Student: The target is an excisionase, with this sequence: MADITQEDEWVMEKGIVAKMYMTPRQIKSYREGRWIEGIHYKKHPPDPKASEGRATLLYNYTRINRLVGET

The starting design is a 93-residue minibinder: SKIDIDKLRELIQALKDIRAQADNISEDAYKRLEDAVYAVDIEADPLYDVAYDIIEFVEYLDMVIKGEEPPDDVREDSDEYIAKLERILAELQ

Backbone model:
């Protein structure tokens, strides 16, 4: 049954390394090939000129983990 | 907005310094790269995607410096980003 009750958990690359034991190389490879921007990862902030914060990519651990369970 | 050529050249040089120091990255080379990527207008097409890729690379380099990740990918990733940026620079001239 789908894991509908889980909330999205957005983490930086280091979080995916820690949670899924993936290397930065593997993360880059999946981001370029299998993961979908807007679903599995996103630019944050999407408009860096409008933000005072630092730019990064955020990864949706919940969605990425669910994708693994569906394959 | 217009891409600042001098800042783009600085970013390329910062990546080349990282590549040259791949086996033992100095704090100065790391900081130079971090500063250089934020100095370019990362919203400017065609920089938008490659700038975020380089920001991820800076995060990987931080892990390497802290001993949390091996440096095995430093040269290859540096070469990739240098090549992409040199192509962009060539198209601007």
């Amino acid at each position: 049954m789908a894991d509908i009750t889980q909330e999205d958990e957005w983490v930086m690359e280091k979080g995916i390394v820690a949670k899924m034991y993936m290397t930065p190389r593997q993360i880059k490879s999946y981001r370029e090939g299998r993961w979908i921007e807007g679903i599995h990862y996103k630019k944050h902030p999407p408009d860096p000129k409008a933000s005072e914060g630092r730019a990064t990519l955020l990864y949706n651990y919940t969605r990425i983990n669910r994708l693994v369970g569906e394959t | 907005s217009k891409i600042d050529i001098d800042k783009l050249r600085e970013l390329i040089q910062a990546l080349k310094d990282i590549r040259a120091q791949a086996d033992n990255i100095s704090e100065d080379a790391y900081k130079r790269l971090e500063d250089a990527v934020y100095a370019v207008d990362i919203e400017a097409d065609p920089l938008y995607d490659v700038a975020y890729d380089i920001i991820e690379f800076v995060e990987y380099l931080d892990m390497v410096i802290k001993g949390e990740e091996p440096p095995d990918d430093v040269r290859e990733d540096s070469d990739e980003y240098i090549a992409k940026l040199e192509r962009i620079l060539a198209e601007l001239q």

How does it sit?

Tutor: Binder helix 3 runs across the target's strands, with Y52 against target K43, A55, T56 and L57. Helix 2 and the following loop reach target P48, K49, R54 and A55, while acidic residues on helix 4 pair with target R25 and K28. All the structures and binding changes here are computed, not measured.

Student: The first step is D49Y. Binder D49, on helix 3, forms a salt bridge with target K43 and lies near target E37. Does the substitution leave affinity intact?

Tutor: No, predicted affinity drops sharply, and no reliable pose emerges. Losing the charge pair and adding a bulky ring could both contribute. We keep D49.

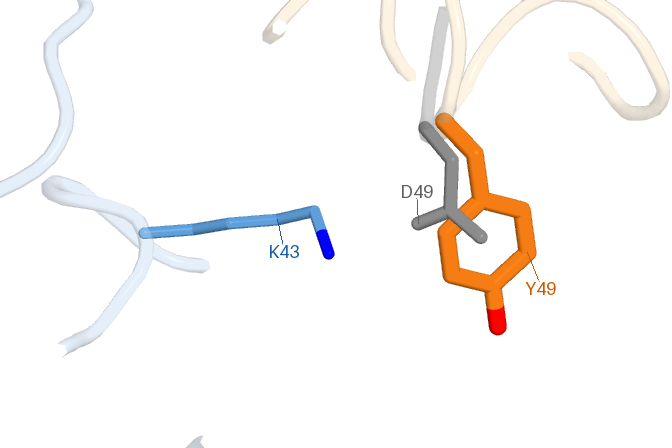
D49Y overlaid on the earlier pose near target K43, with the old side chain gray, the new one orange and target residues blue. These views use one predicted model apiece and draw its polar contacts as dashes; the text follows the consensus of the predictions, so the two can differ.

Student: Next come E56T and E76M together. Binder E56, on helix 3, packs against and hydrogen-bonds to target L57 and Y59, near the like-charged E13. Binder E76, on helix 4, pairs with target R25. Do they weaken the interaction?

Tutor: No, the modelled interaction tightens, and both carry forward. Binder T56 retains only the packing against target L57, and M76 just grazes target R25. Relieving repulsion from target E13 may outweigh the lost bonds, but neither substitution can be credited alone.

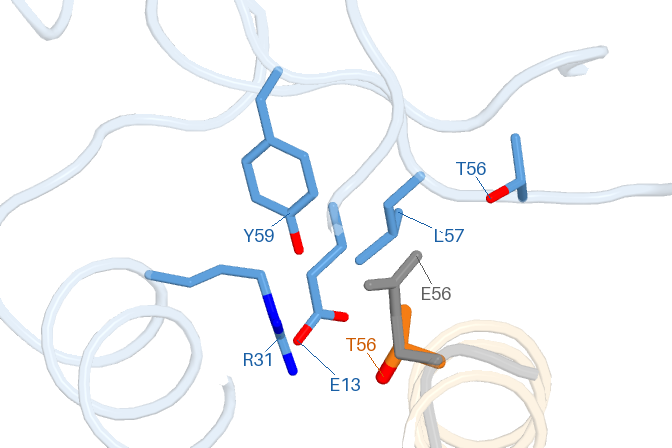
E56T with target E13, R31, T56, L57 and Y59.

Student: Binder Y48, on helix 3, rests against target K43 and hydrogen-bonds to the backbone of target P46. Does Y48S disrupt association?

Tutor: No, association is predicted to improve, so S48 joins the best design so far. It hydrogen-bonds to target K43, and binder Y81 now meets target K28, although the loop gives up contacts with target P48 and K49. A smaller side chain that still has a hydroxyl may settle more easily here.

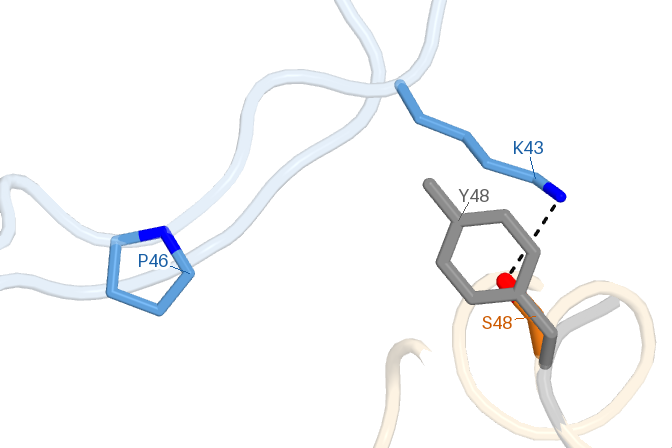
Y48S with target K43 and P46.

Student: Binder V37, on helix 2, has no lasting contact with the target. Does V37L bind more tightly or more loosely than the best design so far?

Tutor: Neither; it is predicted to bind about as well. Leucine makes no lasting contact either, though the nearby loop regains target P48 and K49. This modest change seems tolerated away from the interface, and V37 stays.

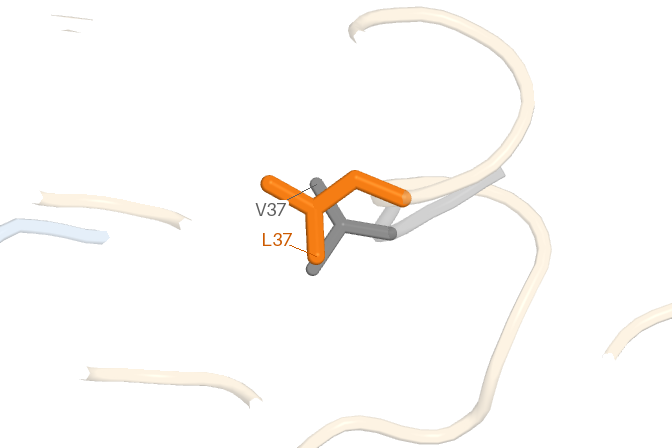
V37L, with no target residue close enough to be drawn.

Student: Binder E80, on helix 4, pairs with target K28 and sits near target E32. Which binds more strongly, E80D or the best design so far?

Tutor: The best design so far is predicted to be stronger, so E80 remains. Aspartate keeps the same salt bridge and the same acidic neighbor. Elsewhere some packing appears, while binder K84 approaches the like-charged target K28. Glutamate's extra reach may matter, but the contacts don't clearly explain the loss.

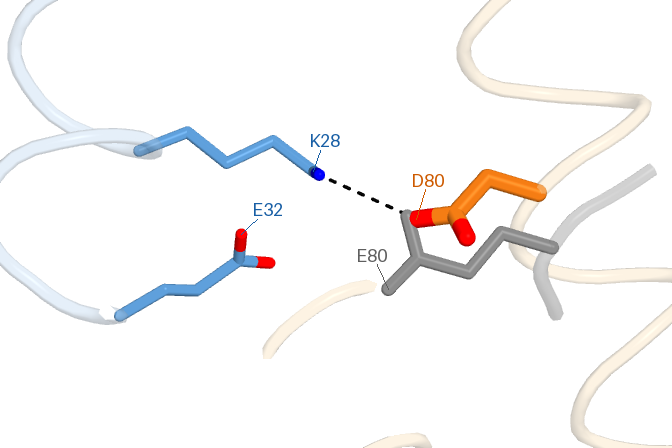
E80D with target K28 and E32.

Student: Binder S48 currently hydrogen-bonds to target K43. In which direction does S48F push binding?

Tutor: Steeply downward in the prediction, with no dependable pose. Tyrosine was accommodated here, so ring size alone is an unlikely cause. Serine and tyrosine both offer a hydroxyl that phenylalanine lacks, which suggests a preference for a polar group. We keep S48.

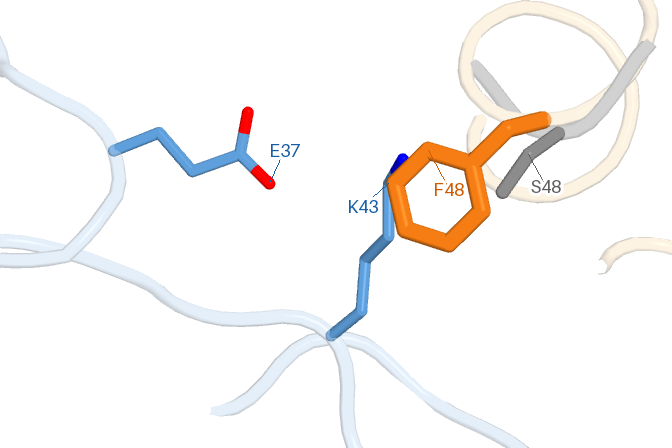
S48F overlaid on the earlier pose near target E37 and K43.

Student: Binder D62, on helix 3, only brushes target K14. Is affinity intact with D62W?

Tutor: No, computed affinity falls a long way, and the binder has no convincing placement. So light a contact hardly explains that. Tryptophan may crowd this edge, or the acid may help through longer-range attraction. D62 stays.

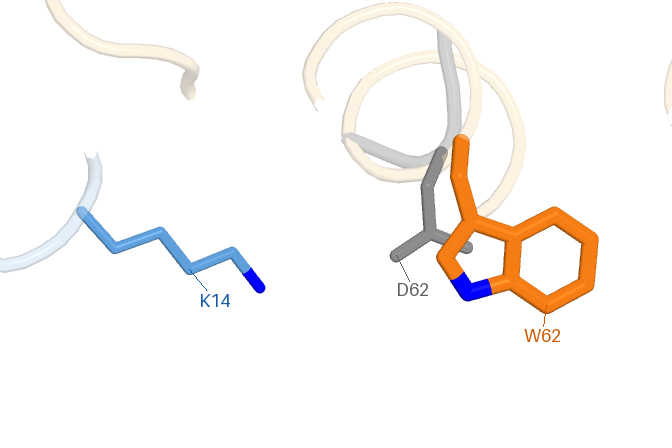
D62W overlaid on the earlier pose near target K14.

Student: Binder D77, on helix 4, makes a salt bridge with target R25. Does D77S weaken the interaction?

Tutor: Yes, the predicted interaction is far weaker and the pose uncertain, so D77 is retained. Serine can hydrogen-bond but cannot balance arginine's charge. With binder E76 already replaced, target R25 may depend heavily on this aspartate.

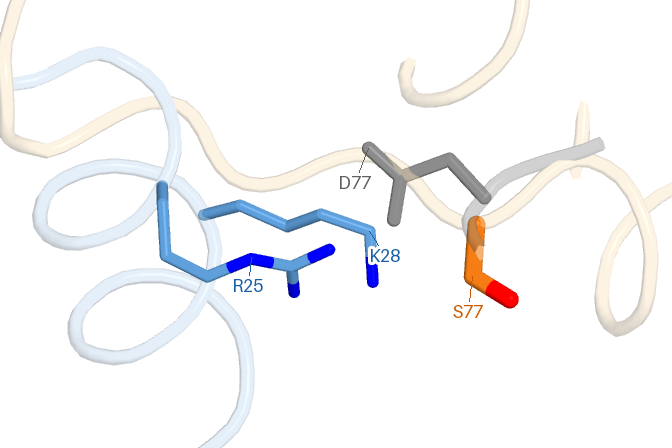
D77S overlaid on the earlier pose near target R25 and K28.

Student: Binder T56 lies against target L57. Does T56K disrupt association?

Tutor: Yes, modelled association is badly disrupted, leaving no trustworthy pose. Lysine might seem a partner for target E13, but target R31 is also nearby. Since glutamate and threonine both fit, positive charge on a long side chain may be the difficulty. We keep threonine.

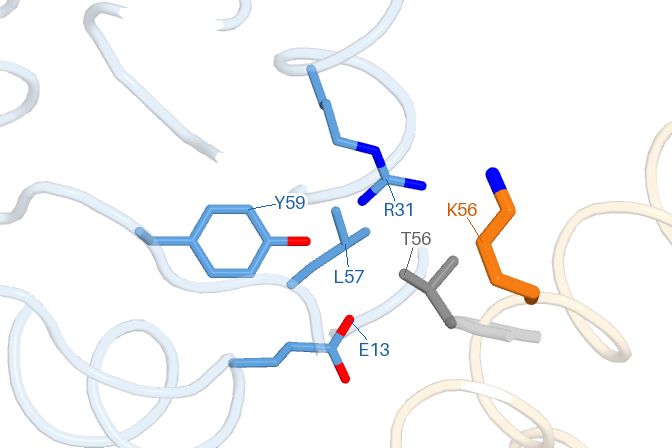
T56K with target E13, R31, L57 and Y59.

Student: Binder E43, in the loop after helix 2, now only skims target P45 and P46. Is binding tighter or looser with E43W?

Tutor: Looser, by the prediction, so E43 stays. Tryptophan does pack against target P48, K49 and A55, but binder Y38 loses its hydrogen bond to the backbone of target A55, and binder S48 loses its bond to target K43. The ring may gain its contacts by displacing useful ones.

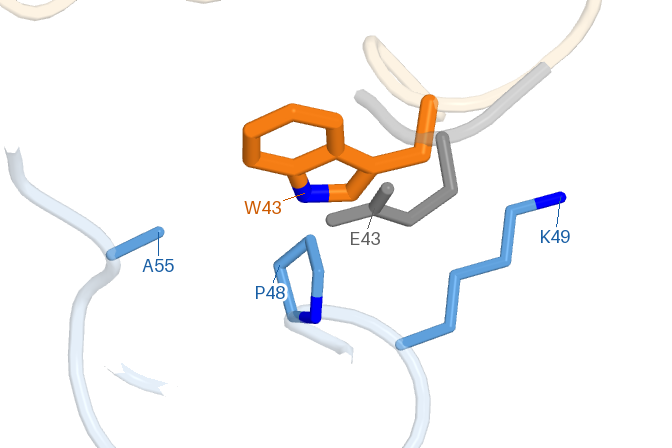
E43W with target P48, K49 and A55, the old binder overlaid on the new pose.

Student: Binder Y52, on helix 3, nestles against target K43, H44, A55, T56 and L57. How does Y52G rank against the best design so far?

Tutor: The best design so far is predicted to bind much more strongly, and the variant finds no settled pose. Glycine removes the ring that covers this patch and tends to destabilize helices, so it probably costs both packing and shape. Y52 remains.

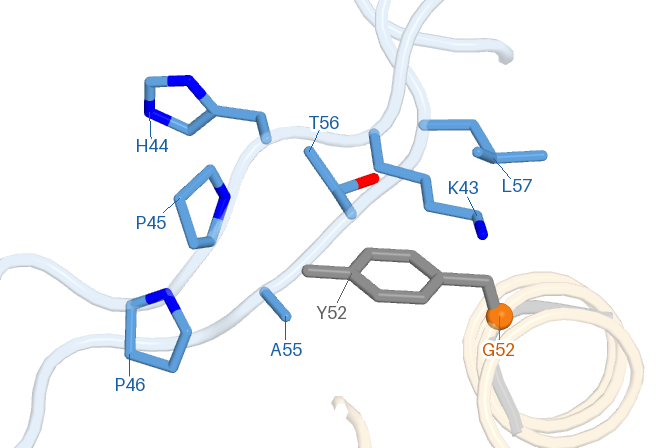
Y52G overlaid on the earlier pose near target K43, H44, P45, P46, A55, T56 and L57.

Student: Now take Y52H with I55L. Binder Y52 covers that same patch, and I55, a helical turn along, packs against target A55. Which way does the pair push binding?

Tutor: Far downward in the model, without a reliable pose, so neither is adopted. Histidine is smaller and more polar than tyrosine, and leucine branches differently from isoleucine. Either could spoil a close fit, and this step cannot separate them.

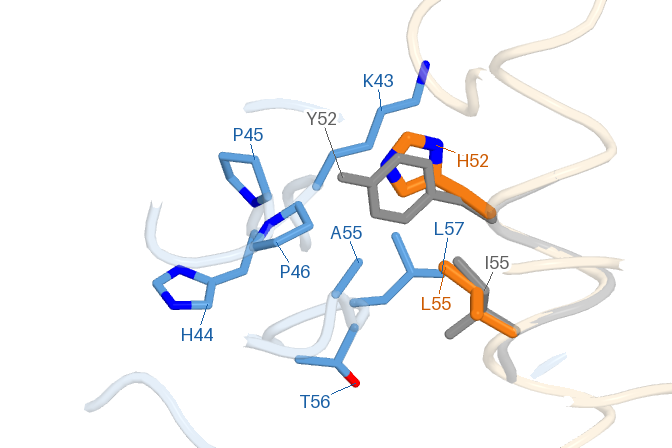
Y52H and I55L overlaid on the earlier pose near target residues including K43, A55, T56 and L57.

Student: Binder E69, in the loop between helices 3 and 4, touches target P24. Does E69L leave affinity intact?

Tutor: Predicted affinity actually rises, making this the best design so far. Leucine packs against target V17 as well as P24, and that nonpolar patch plausibly suits a hydrocarbon better than a charge. Elsewhere, binder E34 and Y38 gain packing against target R54 and A55, and binder D41 pairs with target K49 again, while binder S48 loses its hydrogen bond.

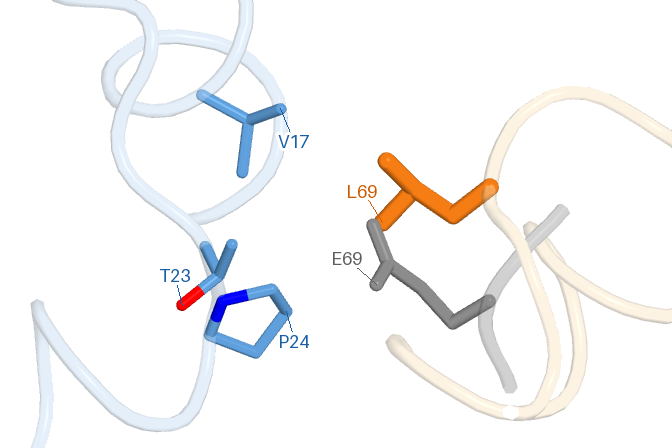
E69L with target V17, T23 and P24.

Student: Consider L69F with E80R. Binder L69 sits against target V17 and P24, and binder E80 now bridges to both target R25 and K28. Do these substitutions weaken the interaction?

Tutor: Yes, greatly, according to the prediction, and no credible pose remains. Arginine would put positive charge beside basic target residues, and phenylalanine may be too large for leucine's spot. The blame cannot be divided, and both L69 and E80 stay.

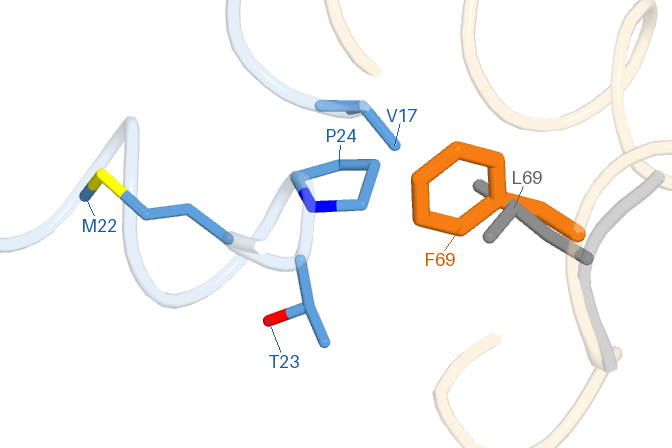
L69F overlaid on the earlier pose near target V17, M22, T23 and P24.

Student: Binder D41, in the loop after helix 2, has its salt bridge with target K49. Does D41N disrupt association?

Tutor: Yes, predicted association suffers severely, so we keep D41. Asparagine holds no steady contact, and binder Y38 and I42 lose their packing against target A55 and P48, though binder E68 gains a salt bridge with target K14. Because the side chain's shape hardly changes, the charge probably helps hold this loop on the target.

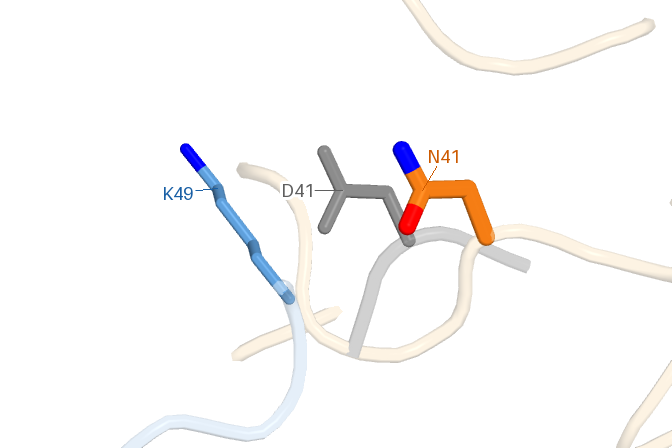
D41N with target K49.

Student: What about D49Q with T56R? Binder D49 now makes only slight contact with target K43, and binder T56 still rests on target L57. Tighter or looser?

Tutor: Much looser in the prediction, with no dependable pose, so neither carries forward. The pair removes an acid near target K43 and adds a long basic side chain near target R31. That echoes D49Y and T56K, although either substitution could be responsible here.

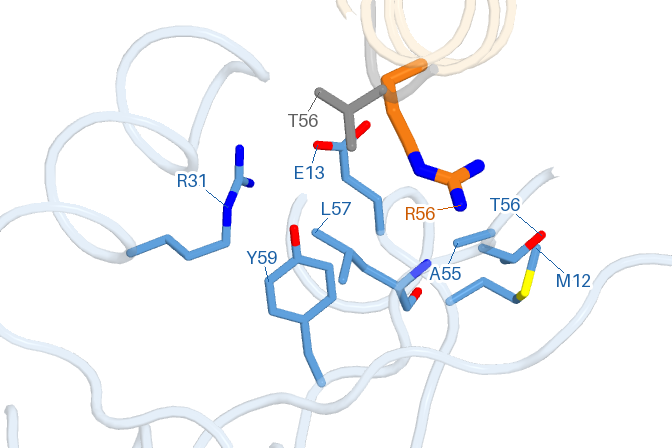
T56R with target residues including E13, R31, L57 and Y59.

Student: Which design is best overall?

Tutor: The one carrying Y48S, E56T, E69L and E76M. It is predicted to bind far better than the start, with a confidently modelled interface. Its sequence is: SKIDIDKLRELIQALKDIRAQADNISEDAYKRLEDAVYAVDIEADPLSDVAYDIITFVEYLDMVIKGELPPDDVRMDSDEYIAKLERILAELQ

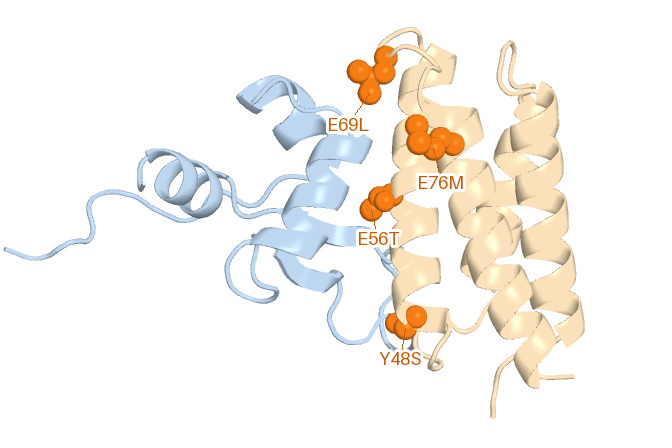
The final complex, with the target pale blue, the binder pale orange and side chains that differ from the start as orange spheres.

Student: So what does this target want from a binder?

Tutor: The predictions favor a snug core flanked by acids. At the core are the binder's aromatic Y52 against target K43, A55, T56 and L57, and its branched I55 and compact T56 alongside. Leucine at binder position 69 suits target V17 and P24. Among the acids, binder D41 pairs with target K49, D77 with target R25, and E80 with target R25 and K28, where glutamate fares better than aspartate. Binder position 48 does best with a small polar serine, and D49 and D62 are worth keeping despite their light contacts.

The predictions argue against neutralizing those acids, stripping the ring from binder position 52, placing a long basic side chain at 56, or introducing tryptophan at 43 or 62, phenylalanine at 48 or tyrosine at 49.